# Minibinder mutations against an IS5 family transposase

The target is a bacterial IS5 family transposase.

Target sequence: MNNNKFNTLNDREWLRLTGIKKSTFNKMLDILKVAEIEKFKKGGKTNKLSLENRLLMTLLYWREYQTYFHLGKSFDISEANCYRNIKWIEDILIKNSDFQQLAGKKALINDYFNDKTIIIDATETPIQRPKKKRQKKQSYSGKKKKHTIKTQVIIEQETKKIIATSFSLGKKHDYALFKESKIPILKNTKLIVDSGYQGIQKNHNNVLIPTKKTKKNPLNKEQKKYNRLVSKMRIIIENIFAILKKFKIITEKYRNRRKRFGLRFNLIASIYNLQLLYLT

Starting binder sequence: DDDEEFQEIADDFQENFLKAYEKFDDLDDKDIDKFFEKLVKNFKEFLEKVKKYIDEFKEELRQIYKFFVIFFGPEGDEDFKELRKLFKKIL

A model of the two together, with the target as the first chain:
């Protein structure tokens, strides 16, 4: 087994292959080294693959979403070993406070957010068509014309950090998911949303949502400036969604219905936030 | 006015970036270096176009820098190191 299979990659090739920066990979590896020492103290067996190669395999799984069979052949291990190693890495990282960079919805009540702007929007990932009639009906997105998981994402506008995520099946409208997620928001915190969140003004007064011109009421200069601001903020979250969706596991048809989807989305969102921390 | 002109330049830049980024996963191995060279060129052209607006829109330029350079800047890449230096000089 060659632990240095990818050492010859330049920085551009590394980013293309893994979807993350080398510094982020090394941070994740350091976290896993500590966890492996603790596993070994409890009588765990040595692994055929080095920890570095197990992390690379996990990143390739998220990035390219290949089957465990394909990964097993690529890394010269069984499908079962692929599954166990990936699951172990996922479970360690999602629970680690240095890696898990999602503050969660309750963080929004902190006074820090009193004068901040947050952007709320949703994205959808296709899923395998459910066999059960009730789940089939609830997962169908009329908007996307296929079965999906809908993910609501909250970001802080200034830092572009992802604060929290919420999940539903694809039939649920954006505003309905917002209400169900019960996001606690300070009175003065500014919200920026798209038209899918119409009605949110009943929940929060400080909201920016695009103003539509009509034949009777063309947009004035202030409304045009306002709409440009809202449009700019929508571009930011669309770019963030595009960044996250370079990981095919949350972009292509998800093969396990909903199983571990939220965990995997949050792992990818944590990678995104972690990279924001290291690139100043 | 200046706000409308800056915003048109910034929107055009971000739209072109999104189009390029969508193609990233489909690139032939031969075209990877050309892709990154084009990204750097587009950033430099953007900075030139907004040169007279830098002081007025410094915070928006800072956010463009953080978002696009942070994600799409390969670590250790000489062209992106140069780009980061240009942004630090301006901001």

Every structure and binding effect described here is computed rather than measured.

## p.Glu4Lys/p.Leu18His/p.Asp29Leu/p.Glu75Tyr

Relative to the starting binder, p.Glu4Lys/p.Leu18His/p.Asp29Leu/p.Glu75Tyr is expected to hurt. Originally, binder Glu4 and Asp29 form salt bridges with target Arg228 and Arg16, respectively, Leu18 rests on target Asn239, and Glu75 hydrogen-bonds to target Ser23. The mutant cannot be placed reliably. Lost charge pairing may contribute, but no mutation can be singled out.

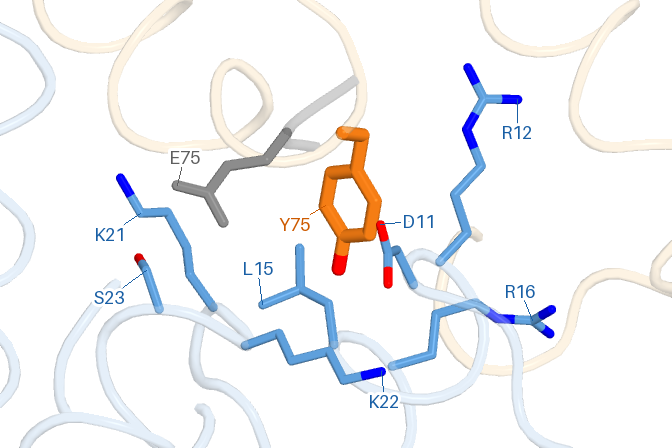
Binder p.Glu75Tyr, with the old side chain in gray, the new one in orange, and target residues including Lys21 and Ser23 in blue. Each close-up shows one of several predicted models, with close polar atoms joined by dashes; the text counts only contacts that most of the models share.

## p.Asp29Phe

The calculation disfavors p.Asp29Phe, so the starting binder remains the current lead. Phenylalanine at this helix 2 position cannot keep the salt bridge to target Arg16, and no dependable binding arrangement emerges to show what it does instead.

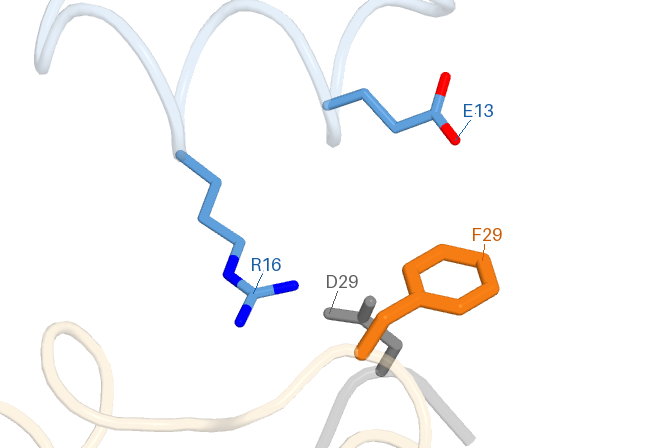
Binder p.Asp29Phe with target Glu13 and Arg16.

## p.Gly76Asn

The predicted effect of p.Gly76Asn is neutral, and it is not retained. The binder's loop glycine only grazes target Asp11, whereas asparagine hydrogen-bonds to it through both backbone and side chain. Elsewhere, the binder's own Asp11 gains a salt bridge to target Lys232. These added contacts leave the lack of benefit unexplained.

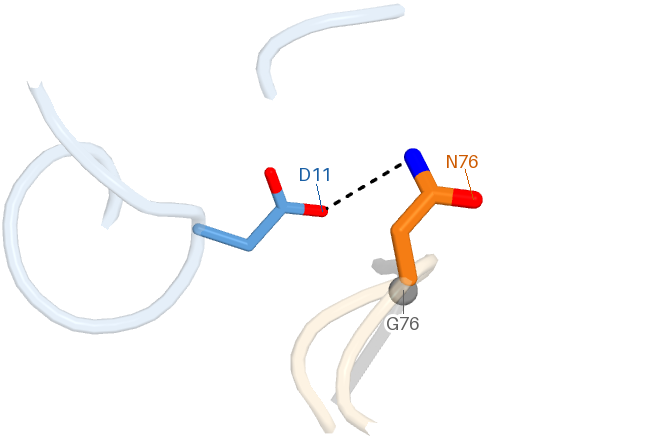
Binder p.Gly76Asn beside target Asp11.

## p.Gln63Thr

The mutation p.Gln63Thr is strongly favored by the calculation, and this design becomes the current lead. In helix 2, glutamine makes marginal contact with target Glu158 and Lys160, while the shorter threonine lies against Lys160 and hydrogen-bonds to it.

Binder Gln14 also gains a hydrogen bond to target Asn239, binder Phe57 and Glu60 engage target Arg228, and binder Glu59 no longer sits near the like-charged target Glu158. A compact hydroxyl side chain may let the whole helix seat better.

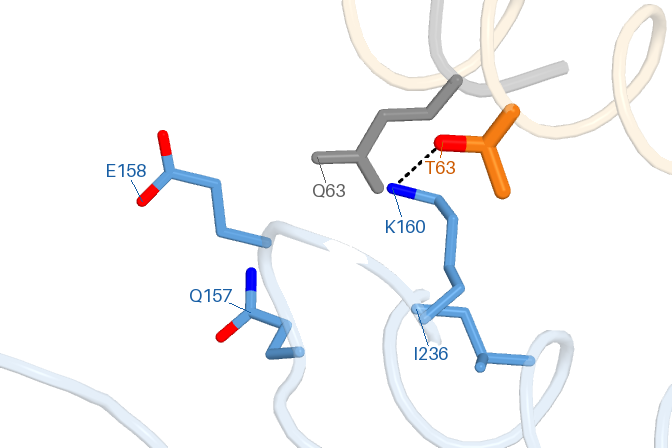
Binder p.Gln63Thr with target Glu158, Lys160 and Ile236.

## p.Gln7Leu

Adding p.Gln7Leu is expected to help, and it is carried forward. Glutamine in helix 1 scarcely reaches target Arg228 and Ser231, but leucine packs against target Asn227 and Arg228, plausibly using the nonpolar portions of their side chains. Nearby, binder Glu4 and Asp11 gain hydrogen bonds to target Asn227 and Ser231, respectively.

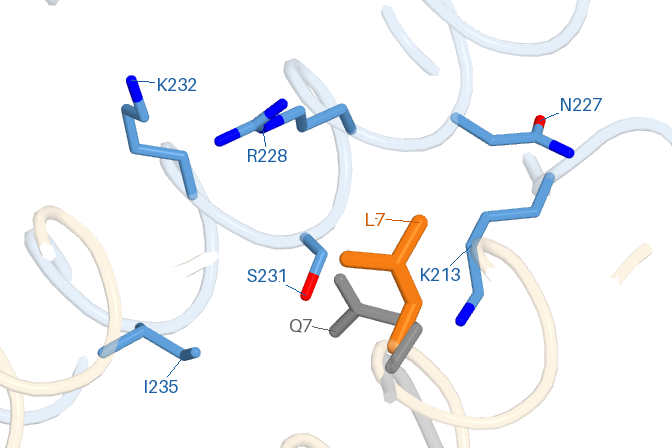
Binder p.Gln7Leu with target Asn227, Arg228 and Ser231.

## p.Glu60Asp

For p.Glu60Asp, the predicted effect is negative, so glutamate stays. From helix 2, it lies along target Arg228 and forms a salt bridge with it. Aspartate, one methylene shorter, pairs with target Lys232 instead, and binder Glu4 loses contact with target Leu219 and Asn227. Reach appears to matter as well as charge.

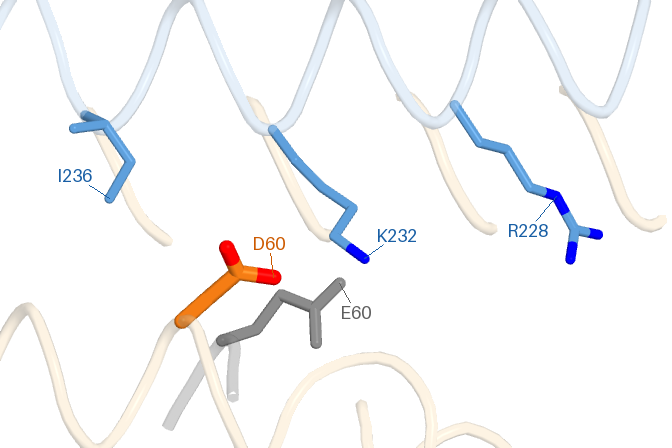
Binder p.Glu60Asp with target Arg228 and Lys232.

## p.Lys66Pro

The mutation p.Lys66Pro is expected to hurt severely and is discarded. Lysine rests against target Leu276 and Leu279, whereas proline has no lasting target contact. The binder shifts, and its Glu4 disengages from target Leu219 and Asn227. Proline lacks a backbone amide hydrogen and probably distorts helix 2.

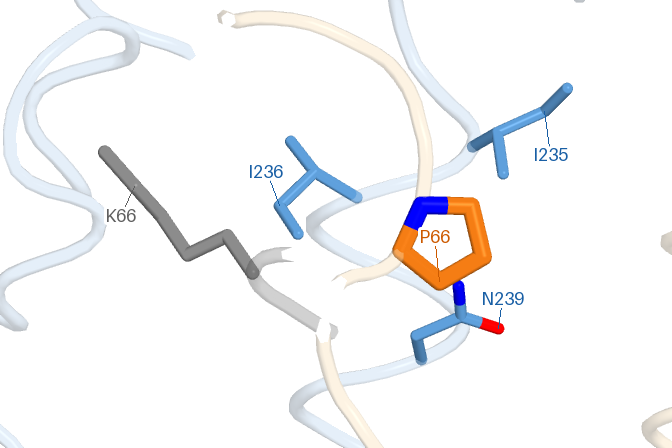
Binder p.Lys66Pro, with the old binder overlaid on the new pose and target Ile235, Ile236 and Asn239 drawn.

## p.Gln14Asn/p.Ile32Met/p.Lys66Ile/p.Phe71Met

The calculation favors p.Gln14Asn/p.Ile32Met/p.Lys66Ile/p.Phe71Met, and all four mutations enter the current lead. In helix 1, binder Asn14 preserves the packing with target Ile235 and the hydrogen bond to Asn239. In helix 2, Met32 still meets target Arg16, Ile66 only brushes target Leu276 and Leu279, and Met71 keeps target Asn239 and Ile243 but gives up Ala242.

The gains lie elsewhere: binder Leu18 settles against target Asn239, and binder Tyr21 against target Ala242 and Ile243. Closer seating of helix 1 may explain the result, although no single mutation can be credited.

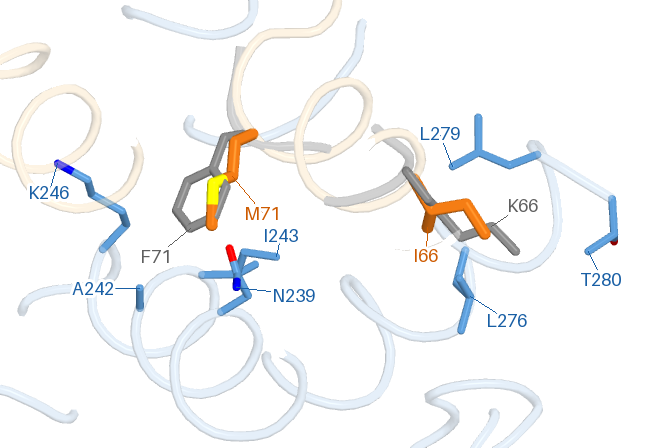
Binder p.Phe71Met and p.Lys66Ile with target Asn239, Ile243, Leu276 and Leu279.

## p.Glu75Tyr

On its own, p.Glu75Tyr is expected to make little difference and is not kept. In the current lead, this loop glutamate only skims target Asp11, and tyrosine finds no stable partner, so little seems to be at stake. Binder Pro74 gains contact with target Lys21 without evident benefit.

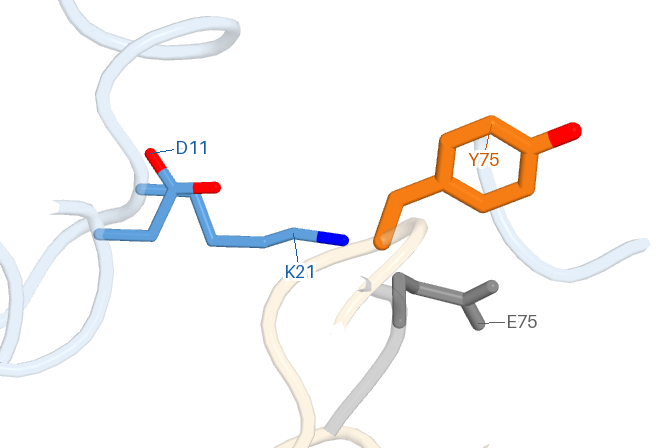
Binder p.Glu75Tyr with target Asp11 and Lys21.

## p.Asp11Pro

The design with p.Asp11Pro is disfavored by the calculation and set aside. Binder Asp11 forms a salt bridge with target Lys213 and a hydrogen bond with target Ser231, while proline retains only a faint contact with Ser231. Binder Glu4 also loses its hold on target Asn227. Both lost polar bonds and strain in helix 1 are plausible causes.

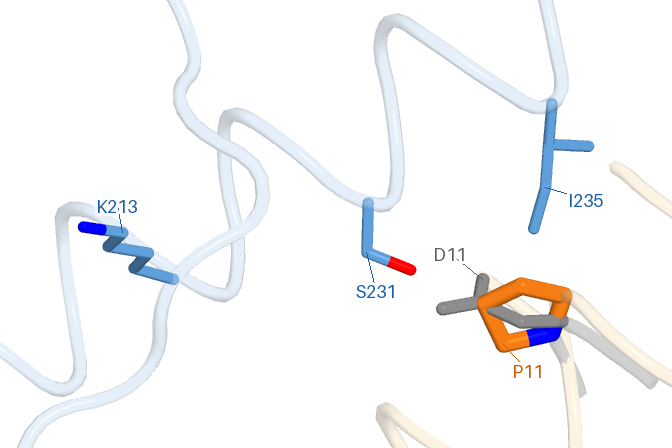
Binder p.Asp11Pro with target Lys213 and Ser231.

## p.Phe17Leu

The predicted effect of p.Phe17Leu is positive, and it joins the current lead. Phenylalanine in helix 1 hardly meets target Asn239, and leucine makes no persistent target contact. However, binder Ile64 now contacts target Ile235, and binder Glu75 engages target Lys21 and the Ser23 backbone. The benefit is probably indirect, perhaps through repacking within the binder.

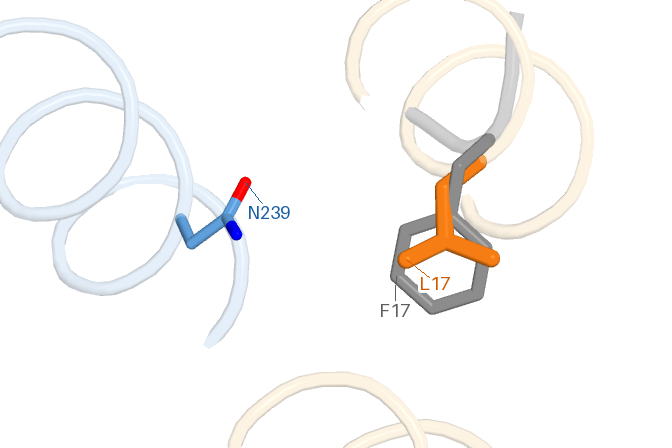
Binder p.Phe17Leu with target Asn239.

## p.Phe24Leu

The calculation neither favors nor disfavors p.Phe24Leu, so phenylalanine stays. Its ring extends from helix 1 onto target Leu15 and Arg16, whereas leucine merely grazes target Lys246. That packing is apparently dispensable here.

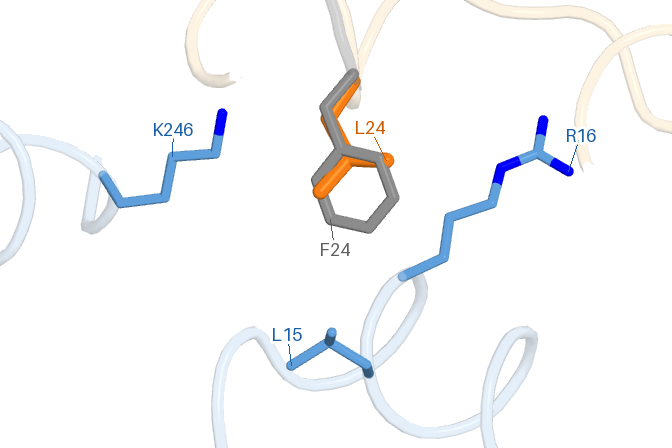
Binder p.Phe24Leu with target Leu15, Arg16 and Lys246.

## p.Glu22Phe/p.Glu56Asp/p.Phe57Met/p.Met71Tyr

The combination p.Glu22Phe/p.Glu56Asp/p.Phe57Met/p.Met71Tyr is expected to hurt and is not adopted. In helix 1, binder Phe22 covers target Ala242 and Lys246, where glutamate made little contact. In helix 2, Asp56 and Met57 maintain the contacts with target Arg228, and Tyr71 adds hydrogen bonds to target Asn239. Binder Glu75, however, loses packing and a backbone hydrogen bond at target Ser23. The local gains do not explain the outcome, and the individual effects remain unresolved.

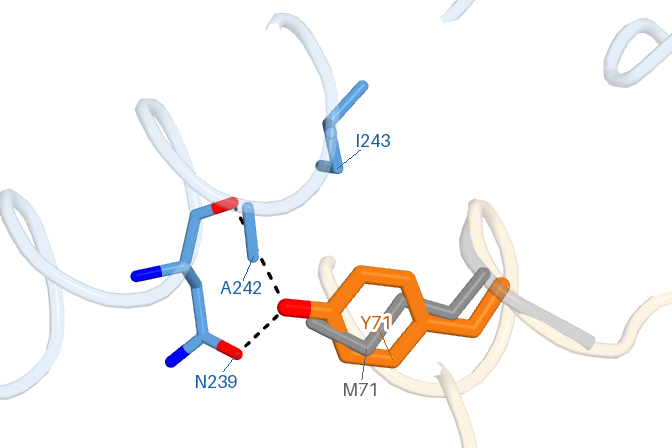
Binder p.Met71Tyr with target Asn239, Ala242 and Ile243.

## p.Asp29Phe in the current lead

In this background, p.Asp29Phe has a neutral predicted effect and is not retained. The salt bridge to target Arg16 disappears, phenylalanine finds no consistent partner, and binder Asn14 gains a hydrogen bond to target Glu238. Since the same mutation is disfavored in the starting binder, the contacts acquired since may make this bridge less necessary.

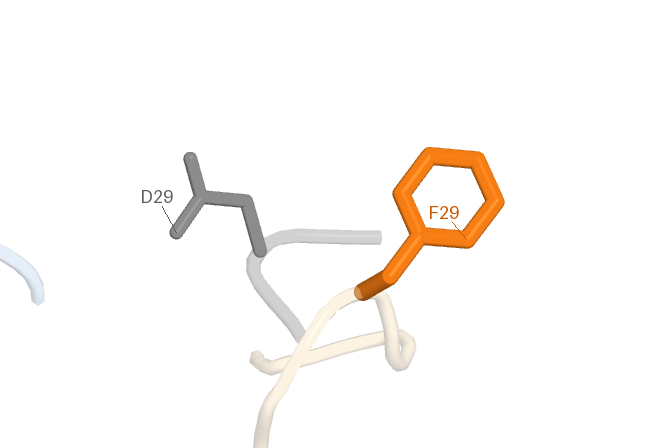
Binder p.Asp29Phe, with the old binder overlaid on the new pose and no target residue close enough to draw.

## Final design and the target's preferences

The best design carries p.Gln7Leu/p.Gln14Asn/p.Phe17Leu/p.Ile32Met/p.Gln63Thr/p.Lys66Ile/p.Phe71Met. The calculation strongly favors it over the starting binder, and its interface is predicted with confidence.

Final binder sequence: DDDEEFLEIADDFNENLLKAYEKFDDLDDKDMDKFFEKLVKNFKEFLEKVKKYIDEFKEELRTIYIFFVIMFGPEGDEDFKELRKLFKKIL

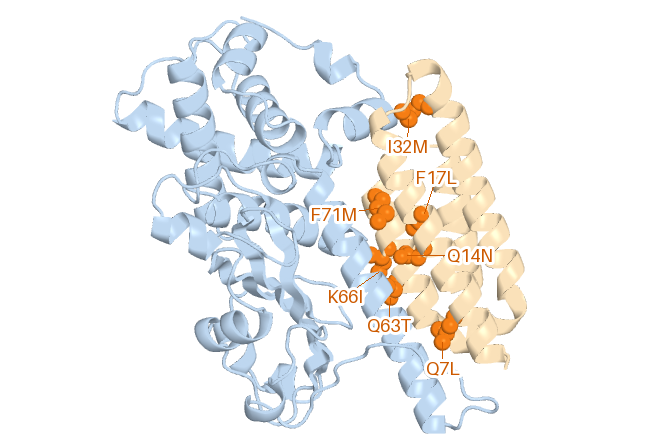
The final complex, with the target in pale blue, the binder in pale orange and side chains that differ from the start as orange spheres.

The predictions favor a hydrophobic center, with binder Leu18, Tyr21, Ile64, Phe67, Ile70 and Met71 covering the target surface around Ile235, Asn239, Ile243 and Tyr272. Beside it, they favor a compact hydrogen-bonding threonine at binder position 63 for target Lys160, leucine at 7 for target Asn227 and Arg228, and glutamate's reach at 60 for target Arg228. Leucine is preferred to phenylalanine at binder position 17, despite making no lasting target contact.

Acidic binder residues complement the target's basic ones in the model: Asp11 pairs with target Lys213, Asp25 with target Arg63 and Lys246, and Asp33, Asp77 and Asp79 with target Arg12. Most of these pairs, like much of the center, are not tested individually. Binder positions 24, 29 and 75 tolerate the replacements tried in later leads.

The predictions argue against proline at helical positions 11 and 66 and against shortening binder Glu60. They also show that extra hydrogen bonds or aromatic contacts do not necessarily improve predicted binding.